# Reading a Minibinder Interface, Replacement by Replacement

Our starting design is a 67-residue minibinder, an opening loop followed by three helices, set against a thiol:disulfide interchange protein from Pseudomonadota. Nothing here is measured: structures and binding effects alike are computed predictions.

Target: MTSVATAKGIGQSRRHWLWLLSAALVGGGLTYGLKRQGPDAVLDLTFSDSAGVQSSLAAFRGKVVLVNLWATWCAPCREEMPALDRLQRKLGGPDFQVVALSMDRGGVPAVNRFYQDVGVRNLPVFVDASGTVLRQAGATGLPTTLLFDREGREIGRFVGPAEWDGPRIEAILKSAITRNGGKTS

Starting design: QIEYDDDPETYPAPTDEFIDELYAALDDDDAVDAIVERYLAQFPSRRYKRYMREYVRELLRQRRQQQ

A model of the two together, with the target as the first chain:
């Protein structure tokens, strides 16, 4: 009596109970895990335009968006800005937008002065007025550039400077534009 | 071409602590200079240091005018 009841009652009953709890955790964990996979999440970056009007990535839904996080104190950021300006001139429109998002505490005046100094003509001014964008994006340094599809999903991330108006990057961006653009445009 | 000297690929934003320390020393140019150079000593890039000094100078100029 004792050995049969002890072996079956303790070992298997505890395992069956643990398996039932594990099944609930696995079910919740599967749904929870899918929800936690970061690149699938839609980021909602918030920022301000040149007039101080608050905006967000949601305002660009329907476009492929290249978000460049930069600042005037960031040497490689400054050096790549003309290429981003050329990219915006070439591809900007109903299907594509460069959002050059400044971390400068000096705000819009600092960005305007820099754009004038280097001859940026095609990029709108955007600033991180709340100081939260690096944390929201999970970025630790500048430049960091994020690519979003038309639904606002992050589909690419580029750490450090790049040749933004070069043929390889242009091909990547055109592919992103075409992937969903025909259906939603 | 992107030009680097002594370059890592990315640079961190100035910390809130650094900026607050600068604002607290706003009227003391020698203290400001010491705070800036102590902060920048951790970074090797001469161009980053130059741009950060320019940024801080303009930031503090704006702050003084708002007083």
């Amino acid at each position: 009596m004792t050995s049969v009841a002890t072996a079956k009652g303790i070992g298997q009953s505890r395992r069956h109970w643990l398996w039932l709890l594990s099944a609930a955790l696995v079910g919740g964990g599967l749904t929870y895990g899918l929800k936690r996979q970061g690149p699938d999440a839609v980021l909602d970056l918030t920022f301000s335009d040149s007039a101080g009007v608050q905006s967000s990535l949601a305002a660009f839904r329907g476009k492929v968006v290249l978000v460049n996080l930069w600042a005037t104190w960031c040497a490689p950021c400054r050096e790549e800005m003309p290429a981003l300006d050329r990219l915006q001139r070439k591809l900007g429109g109903p299907d594509f937008q460069v959002v050059a998002l400044s971390m400068d505490r000096g705000g819009v005046p600092a960005v305007n002065r820099f754009y004038q100094d280097v001859g940026v003509r095609n990029l709108p001014v955007f600033v991180d007025a709340s100081g939260t964008v690096l944390r929201q994006a999970g970025a630790t340094g500048l430049p960091t550039t994020l690519l979003f599809d038309r639904e606002g999903r992050e589909i690419g991330r580029f750490v450090g400077p790049a040749e933004w108006d070069g043929p390889r990057i242009e091909a990547i961006l055109k592919s992103a534009i075409t992937r969903n653009g025909g259906k939603t445009s | 071409q992107i030009e680097y000297d002594d370059d890592p690929e990315t640079y961190p934003a100035p910390t809130d602590e650094f900026i607050d320390e600068l604002y607290a020393a706003l009227d003391d140019d020698d203290a400001v200079d010491a705070i800036v150079e102590r902060y920048l000593a951790q970074f090797p890039s001469r161009r980053y240091k130059r741009y950060m000094r320019e940024y801080v100078r303009e930031l503090l100029r704006q702050r003084r005018q708002q007083q």

In the binder's loop, Thr10 rests against target Gly141, Leu142 and Val159, while Tyr11 meets target Pro76 and shares a backbone hydrogen bond with Leu142. Binder Ala13, Pro14, Tyr48, Tyr51, Met52 and Tyr55 surround target Trp73. Salt bridges join binder Asp16, Arg47 and Glu58 to target Arg105, Glu79 and Arg113, respectively.

We compare each mutant with the parent sequence, meaning the best design so far.

## Glu3Asn/Thr10Asp/Thr15Arg

Where does Glu3Asn/Thr10Asp/Thr15Arg land relative to the parent sequence? Far below it, by prediction.

Binder Glu3 and Thr15 only graze target Glu79 and Arg105, whereas Thr10 lies against a largely nonpolar patch. The mutant cannot be placed reliably. An aspartate on that patch could be costly, as could an arginine near Arg105, but we cannot separate the three replacements.

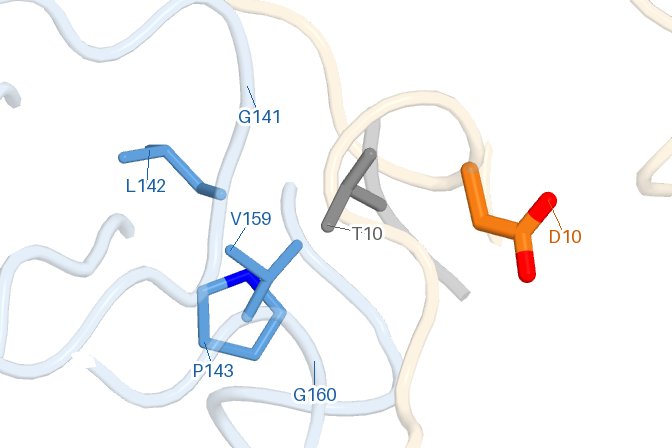
Thr10Asp overlaid on the parent pose near target Gly141, Leu142 and Val159, with the old side chain gray, the new one orange and target residues blue. Here and below, any dashes link polar atoms that lie close in one sampled model; the text counts only contacts that most of the models share.

## Glu9Leu

Is Glu9Leu a gain, a loss or neutral for binding? A predicted gain, and it enters the parent sequence.

The loop's glutamate skims several target residues, including Pro161, without settling against any. Leucine does settle against Pro161, and a hydrocarbon side chain plausibly suits that nonpolar ring better than a carboxylate does.

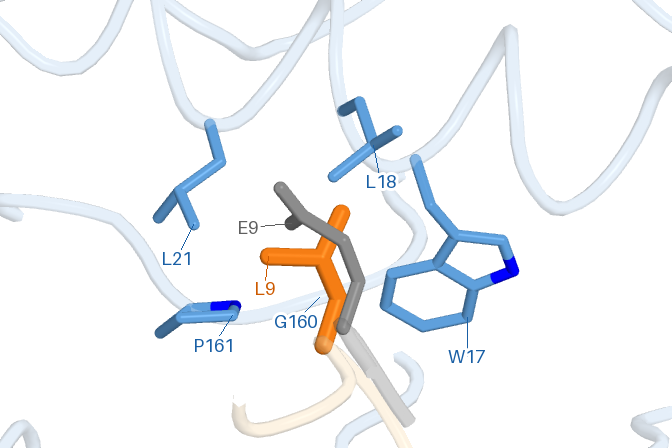
Glu9Leu, with the old binder overlaid on the new pose, beside target Trp17, Leu18, Leu21, Gly160 and Pro161.

## Tyr11Trp

Is Tyr11Trp enhancing, neutral or detrimental for affinity? Strongly detrimental, as modelled in this parent sequence.

Binder Tyr11 contacts target Trp73 and Pro76 and makes the backbone bond to Leu142. With tryptophan, no dependable arrangement emerges. Perhaps the loop, as it stands, cannot accommodate the larger ring.

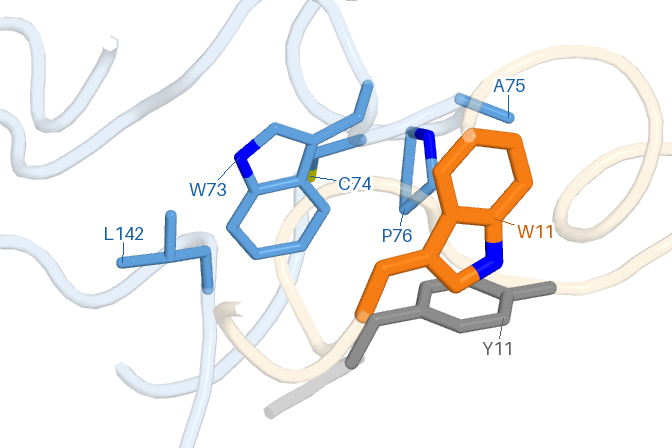
Tyr11Trp overlaid on the parent pose near target Trp73, Cys74, Ala75, Pro76 and Leu142.

## Tyr51Lys

Should we expect Tyr51Lys to keep, gain or lose binding? It is predicted to lose a great deal.

From the third helix, Tyr51 lies against target Trp73, Ala75 and Arg78. The lysine mutant has no trustworthy placement. It gives up a broad aromatic surface and may bring positive charge near Arg78, either of which could hurt.

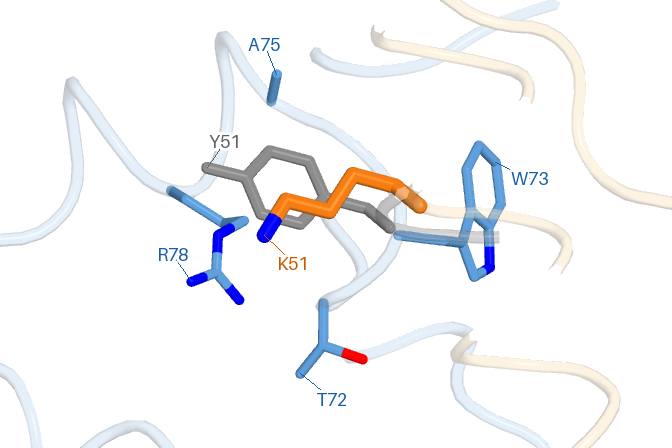
Tyr51Lys beside target Thr72, Trp73, Ala75 and Arg78.

## Gln62Tyr

Does Gln62Tyr favor or disfavor binding? It strongly disfavors predicted binding.

Gln62, late in the third helix, merely brushes target Gly106 and Pro109, yet the mutant's position on the target becomes uncertain. Such faint contacts do not explain so large an effect.

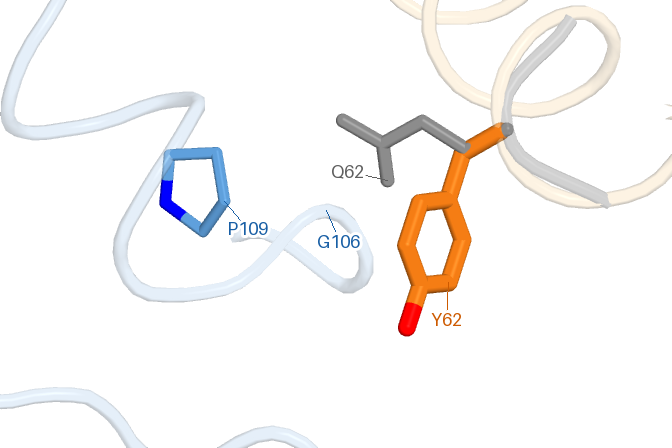
Gln62Tyr overlaid on the parent pose near target Gly106 and Pro109.

## Pro12Glu/Arg47Trp/Gln62Asn

Where does Pro12Glu/Arg47Trp/Gln62Asn stand against the parent sequence? The computation puts it far below.

Binder Arg47 touches target Ala75 and pairs with Glu79, a salt bridge that tryptophan cannot make. Binder Pro12 and Gln62 hardly reach the target, though proline may stiffen the loop. With three replacements and no credible complex, the blame stays unassigned.

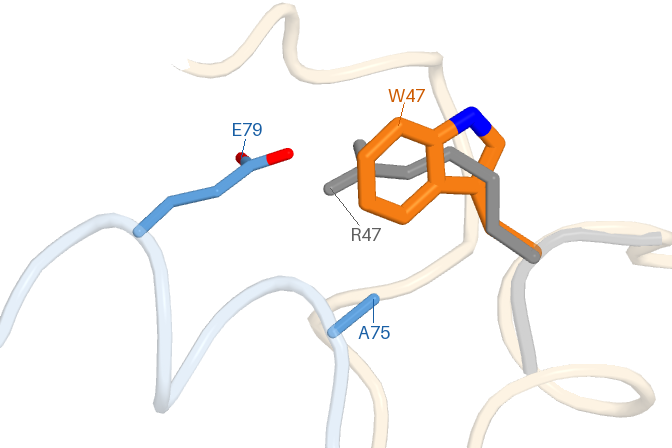
Arg47Trp overlaid on the parent pose near target Ala75 and Glu79.

## Leu9Pro/Tyr11Trp/Gln65Ala

Would you call Leu9Pro/Tyr11Trp/Gln65Ala a gain, a loss or neutral? A computed gain, and all three replacements carry forward.

Binder Trp11 keeps tyrosine's contacts with target Trp73, Pro76 and Leu142 and adds Cys74 and Ala75. Pro9 gives up the contact with target Pro161, and position 65 has no lasting contact before or after. Elsewhere, binder Pro14 gains a backbone hydrogen bond to target Arg105, while binder Arg47 leaves Ala75.

Recall that Tyr11Trp alone fares badly, so its companions matter. Nearby Pro9 may shape the loop to suit the larger ring, although no mutant separates it from Ala65.

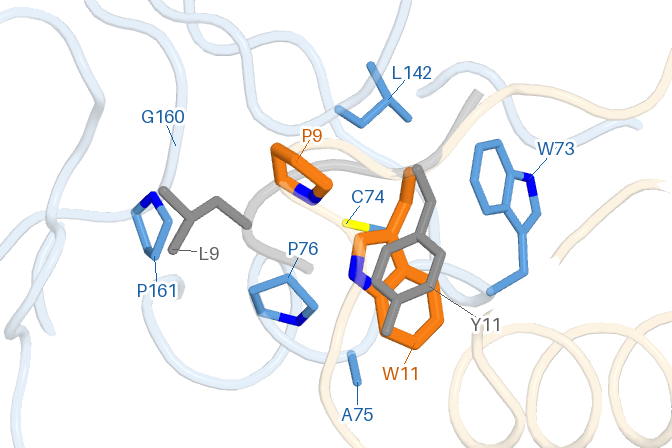
Tyr11Trp and Leu9Pro with target Trp73 through Pro76, Leu142, Gly160 and Pro161.

## Asp7Tyr

Does Asp7Tyr enhance affinity, harm it or leave it alone? The prediction is substantial harm.

In the loop, Asp7 only just reaches target Pro76, and tyrosine finds no consistent partner. The contacts leave this result unexplained.

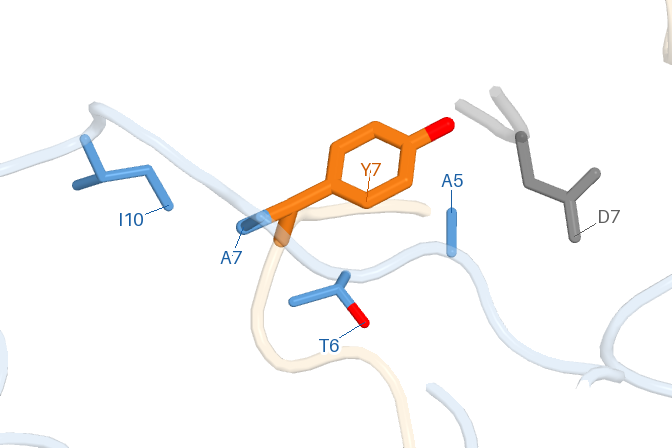
Asp7Tyr, with the old binder overlaid on the new pose, beside target Ala5, Thr6, Ala7 and Ile10.

## Trp11Ile

Is Trp11Ile likely to keep, gain or lose binding? It is expected to lose heavily.

Isoleucine still meets target Trp73, Cys74 and Pro76 and retains the backbone bond to Leu142. The Ala75 contact disappears, however, as does binder Pro14's bond to target Arg105. Being hydrophobic seems insufficient here: a compact, branched chain cannot cover what a broad, flat ring does.

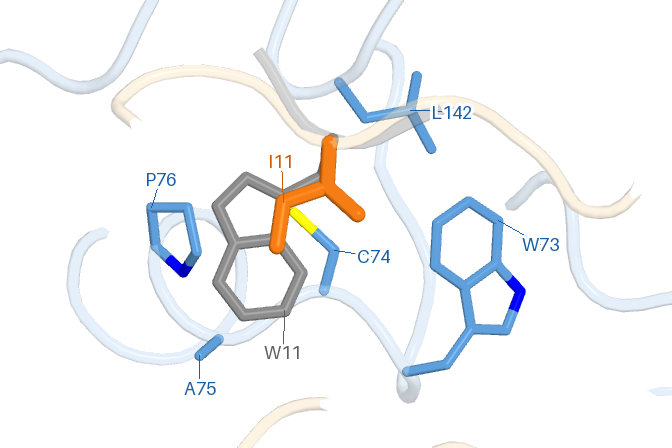
Trp11Ile beside target Trp73 through Pro76 and Leu142.

## Met52Tyr/Tyr55Ser/Leu59Phe

Does Met52Tyr/Tyr55Ser/Leu59Phe work for or against binding? Strongly against, in the model.

Along the third helix, Met52 and Tyr55 contact target Trp73, Tyr55 hydrogen bonds to target Arg105's backbone, and Leu59 leans on that arginine. The mutant's fit is unresolved. Serine is probably too short to stand in for tyrosine, and the new rings may crowd their neighbors, but no single cause is isolated.

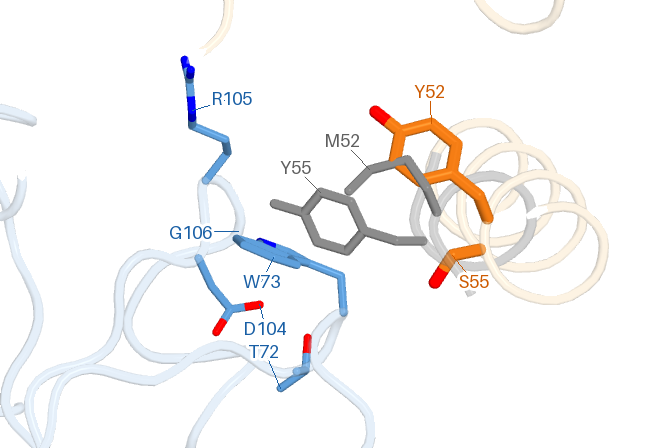
Tyr55Ser and Met52Tyr overlaid on the parent pose near target Trp73, Asp104 and Arg105.

## Trp11Tyr

Where does Trp11Tyr land beside the parent sequence? Far below it in predicted binding.

Tyrosine preserves the backbone bond to target Leu142 but loses tryptophan's packing along Trp73 through Pro76. This reversal isolates binder position 11: with Pro9 and Ala65, tryptophan is much preferred, whereas with Leu9 and Gln65, tyrosine is.

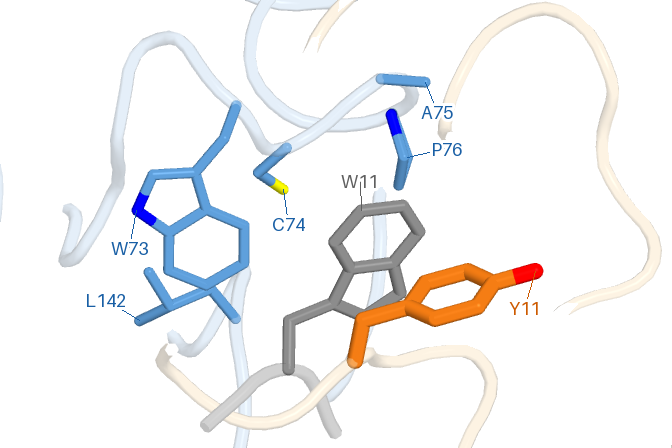
Trp11Tyr beside target Trp73 through Pro76 and Leu142.

## Glu58Asn

Does Glu58Asn count as a gain, a loss or neutral? About neutral by prediction, so the parent sequence stays.

Glu58, on the third helix, forms a salt bridge with target Arg113, while asparagine holds no regular contact. That pairing apparently adds little, perhaps because water competes well for both charges.

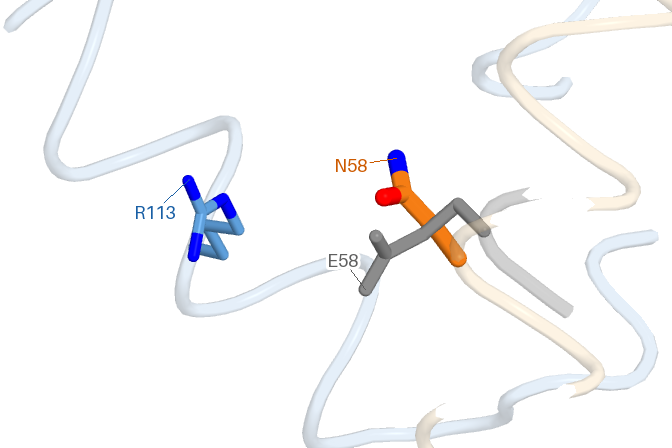
Glu58Asn beside target Arg113.

## Asp16Gln

How should we class Asp16Gln: enhancing, neutral or detrimental? Detrimental to computed affinity.

In the first helix, Asp16's salt bridge to target Arg105 gives way to a hydrogen bond from neutral glutamine. Binder Pro14 also loses its backbone bond to that arginine. The negative charge may hold Arg105 in place for other contacts, which would explain why this bridge matters more than Glu58's.

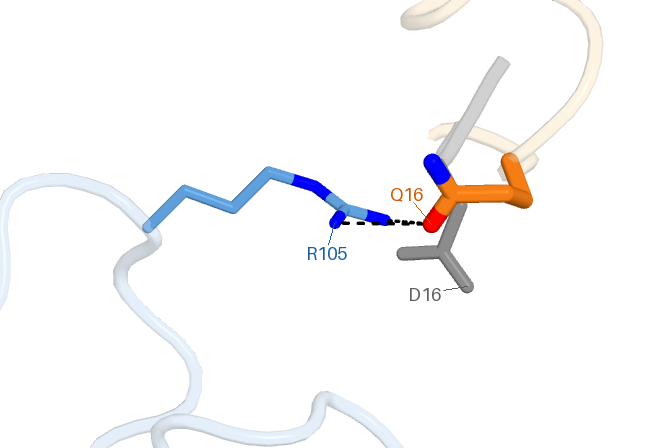
Asp16Gln beside target Arg105.

## Trp11Leu/Tyr51Glu/Tyr55Met

Would you expect Trp11Leu/Tyr51Glu/Tyr55Met to keep, gain or lose binding? A large loss is predicted.

Three binder rings go together: Trp11 from target Trp73 through Pro76, Tyr51 from Ala75 and Arg78, and Tyr55 from Trp73, along with its bond to Arg105's backbone. No convincing complex results. Lost aromatic packing is a reasonable inference, though each replacement's share is unknown.

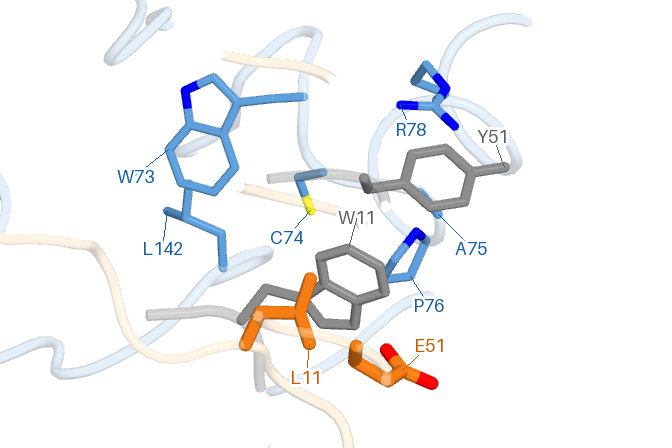
Trp11Leu and Tyr51Glu with target Trp73 through Pro76, Arg78 and Leu142.

## Val32Ala

Does Val32Ala favor or disfavor binding? It favors modelled binding and joins the parent sequence.

Position 32, in the second helix, has no persistent target contact with either side chain. Elsewhere, binder Glu58 loses its bridge to target Arg113. The contacts do not account for the gain; a shift in the binder's own helix packing is only a guess.

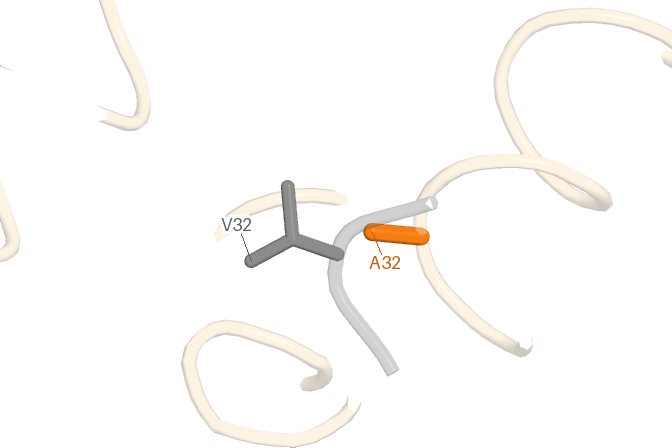
Val32Ala, with no target residue close enough to draw.

## Pro12Met

Where does Pro12Met sit relative to the parent sequence? Far below it, according to the prediction.

Binder Pro12 only skirts target Trp73, Thr140 and Gly141, yet methionine leaves the docking in doubt. Proline restricts backbone rotation, so its value may lie in shaping the loop beside Trp11.

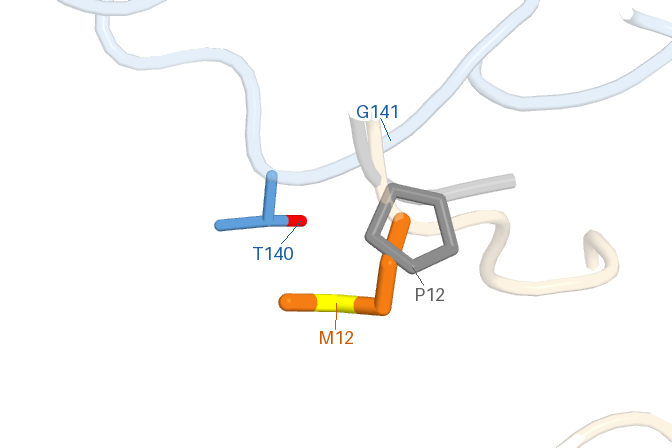
Pro12Met beside target Thr140 and Gly141.

## What the target asks of a binder

The best design overall carries Glu9Pro/Tyr11Trp/Val32Ala/Gln65Ala. Its predicted binding is far better than the starting design's, and its interface is modelled with confidence.

Final design: QIEYDDDPPTWPAPTDEFIDELYAALDDDDAADAIVERYLAQFPSRRYKRYMREYVRELLRQRRAQQ

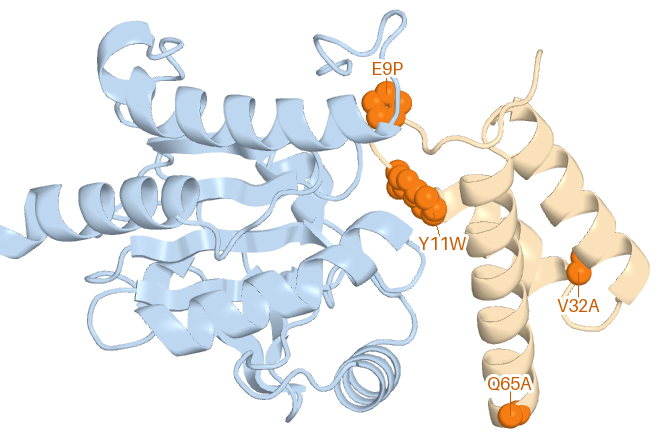
The whole final complex, with the target pale blue, the binder pale orange and side chains that differ from the start as orange spheres.

The predictions favor a broad aromatic ring at binder position 11, spanning target Trp73 through Pro76 while its backbone bonds to Leu142. Tryptophan serves best when Pro9 and Ala65 accompany it. Beside it, they favor keeping Pro12 and, less certainly, the small, uncharged Thr10.

They also favor surrounding target Trp73 with nonpolar and aromatic surface from binder Ala13, Pro14, Tyr51, Met52 and Tyr55, although only Tyr51 is tested alone. Target Arg105 is the other focus, taking a negative charge from Asp16, hydrogen bonds from Pro14 and Tyr55, and hydrophobic packing from Ile19 and Leu59. Binder Arg47 retains its bridge to target Glu79, while the bridge to Arg113 appears dispensable.

They disfavor shrinking Trp11 in the final loop, putting charge at position 51 and neutralizing Asp16. Sparse contact is no guarantee of freedom, either: tyrosine at binder position 7 or 62 and methionine at 12 all carry large predicted costs.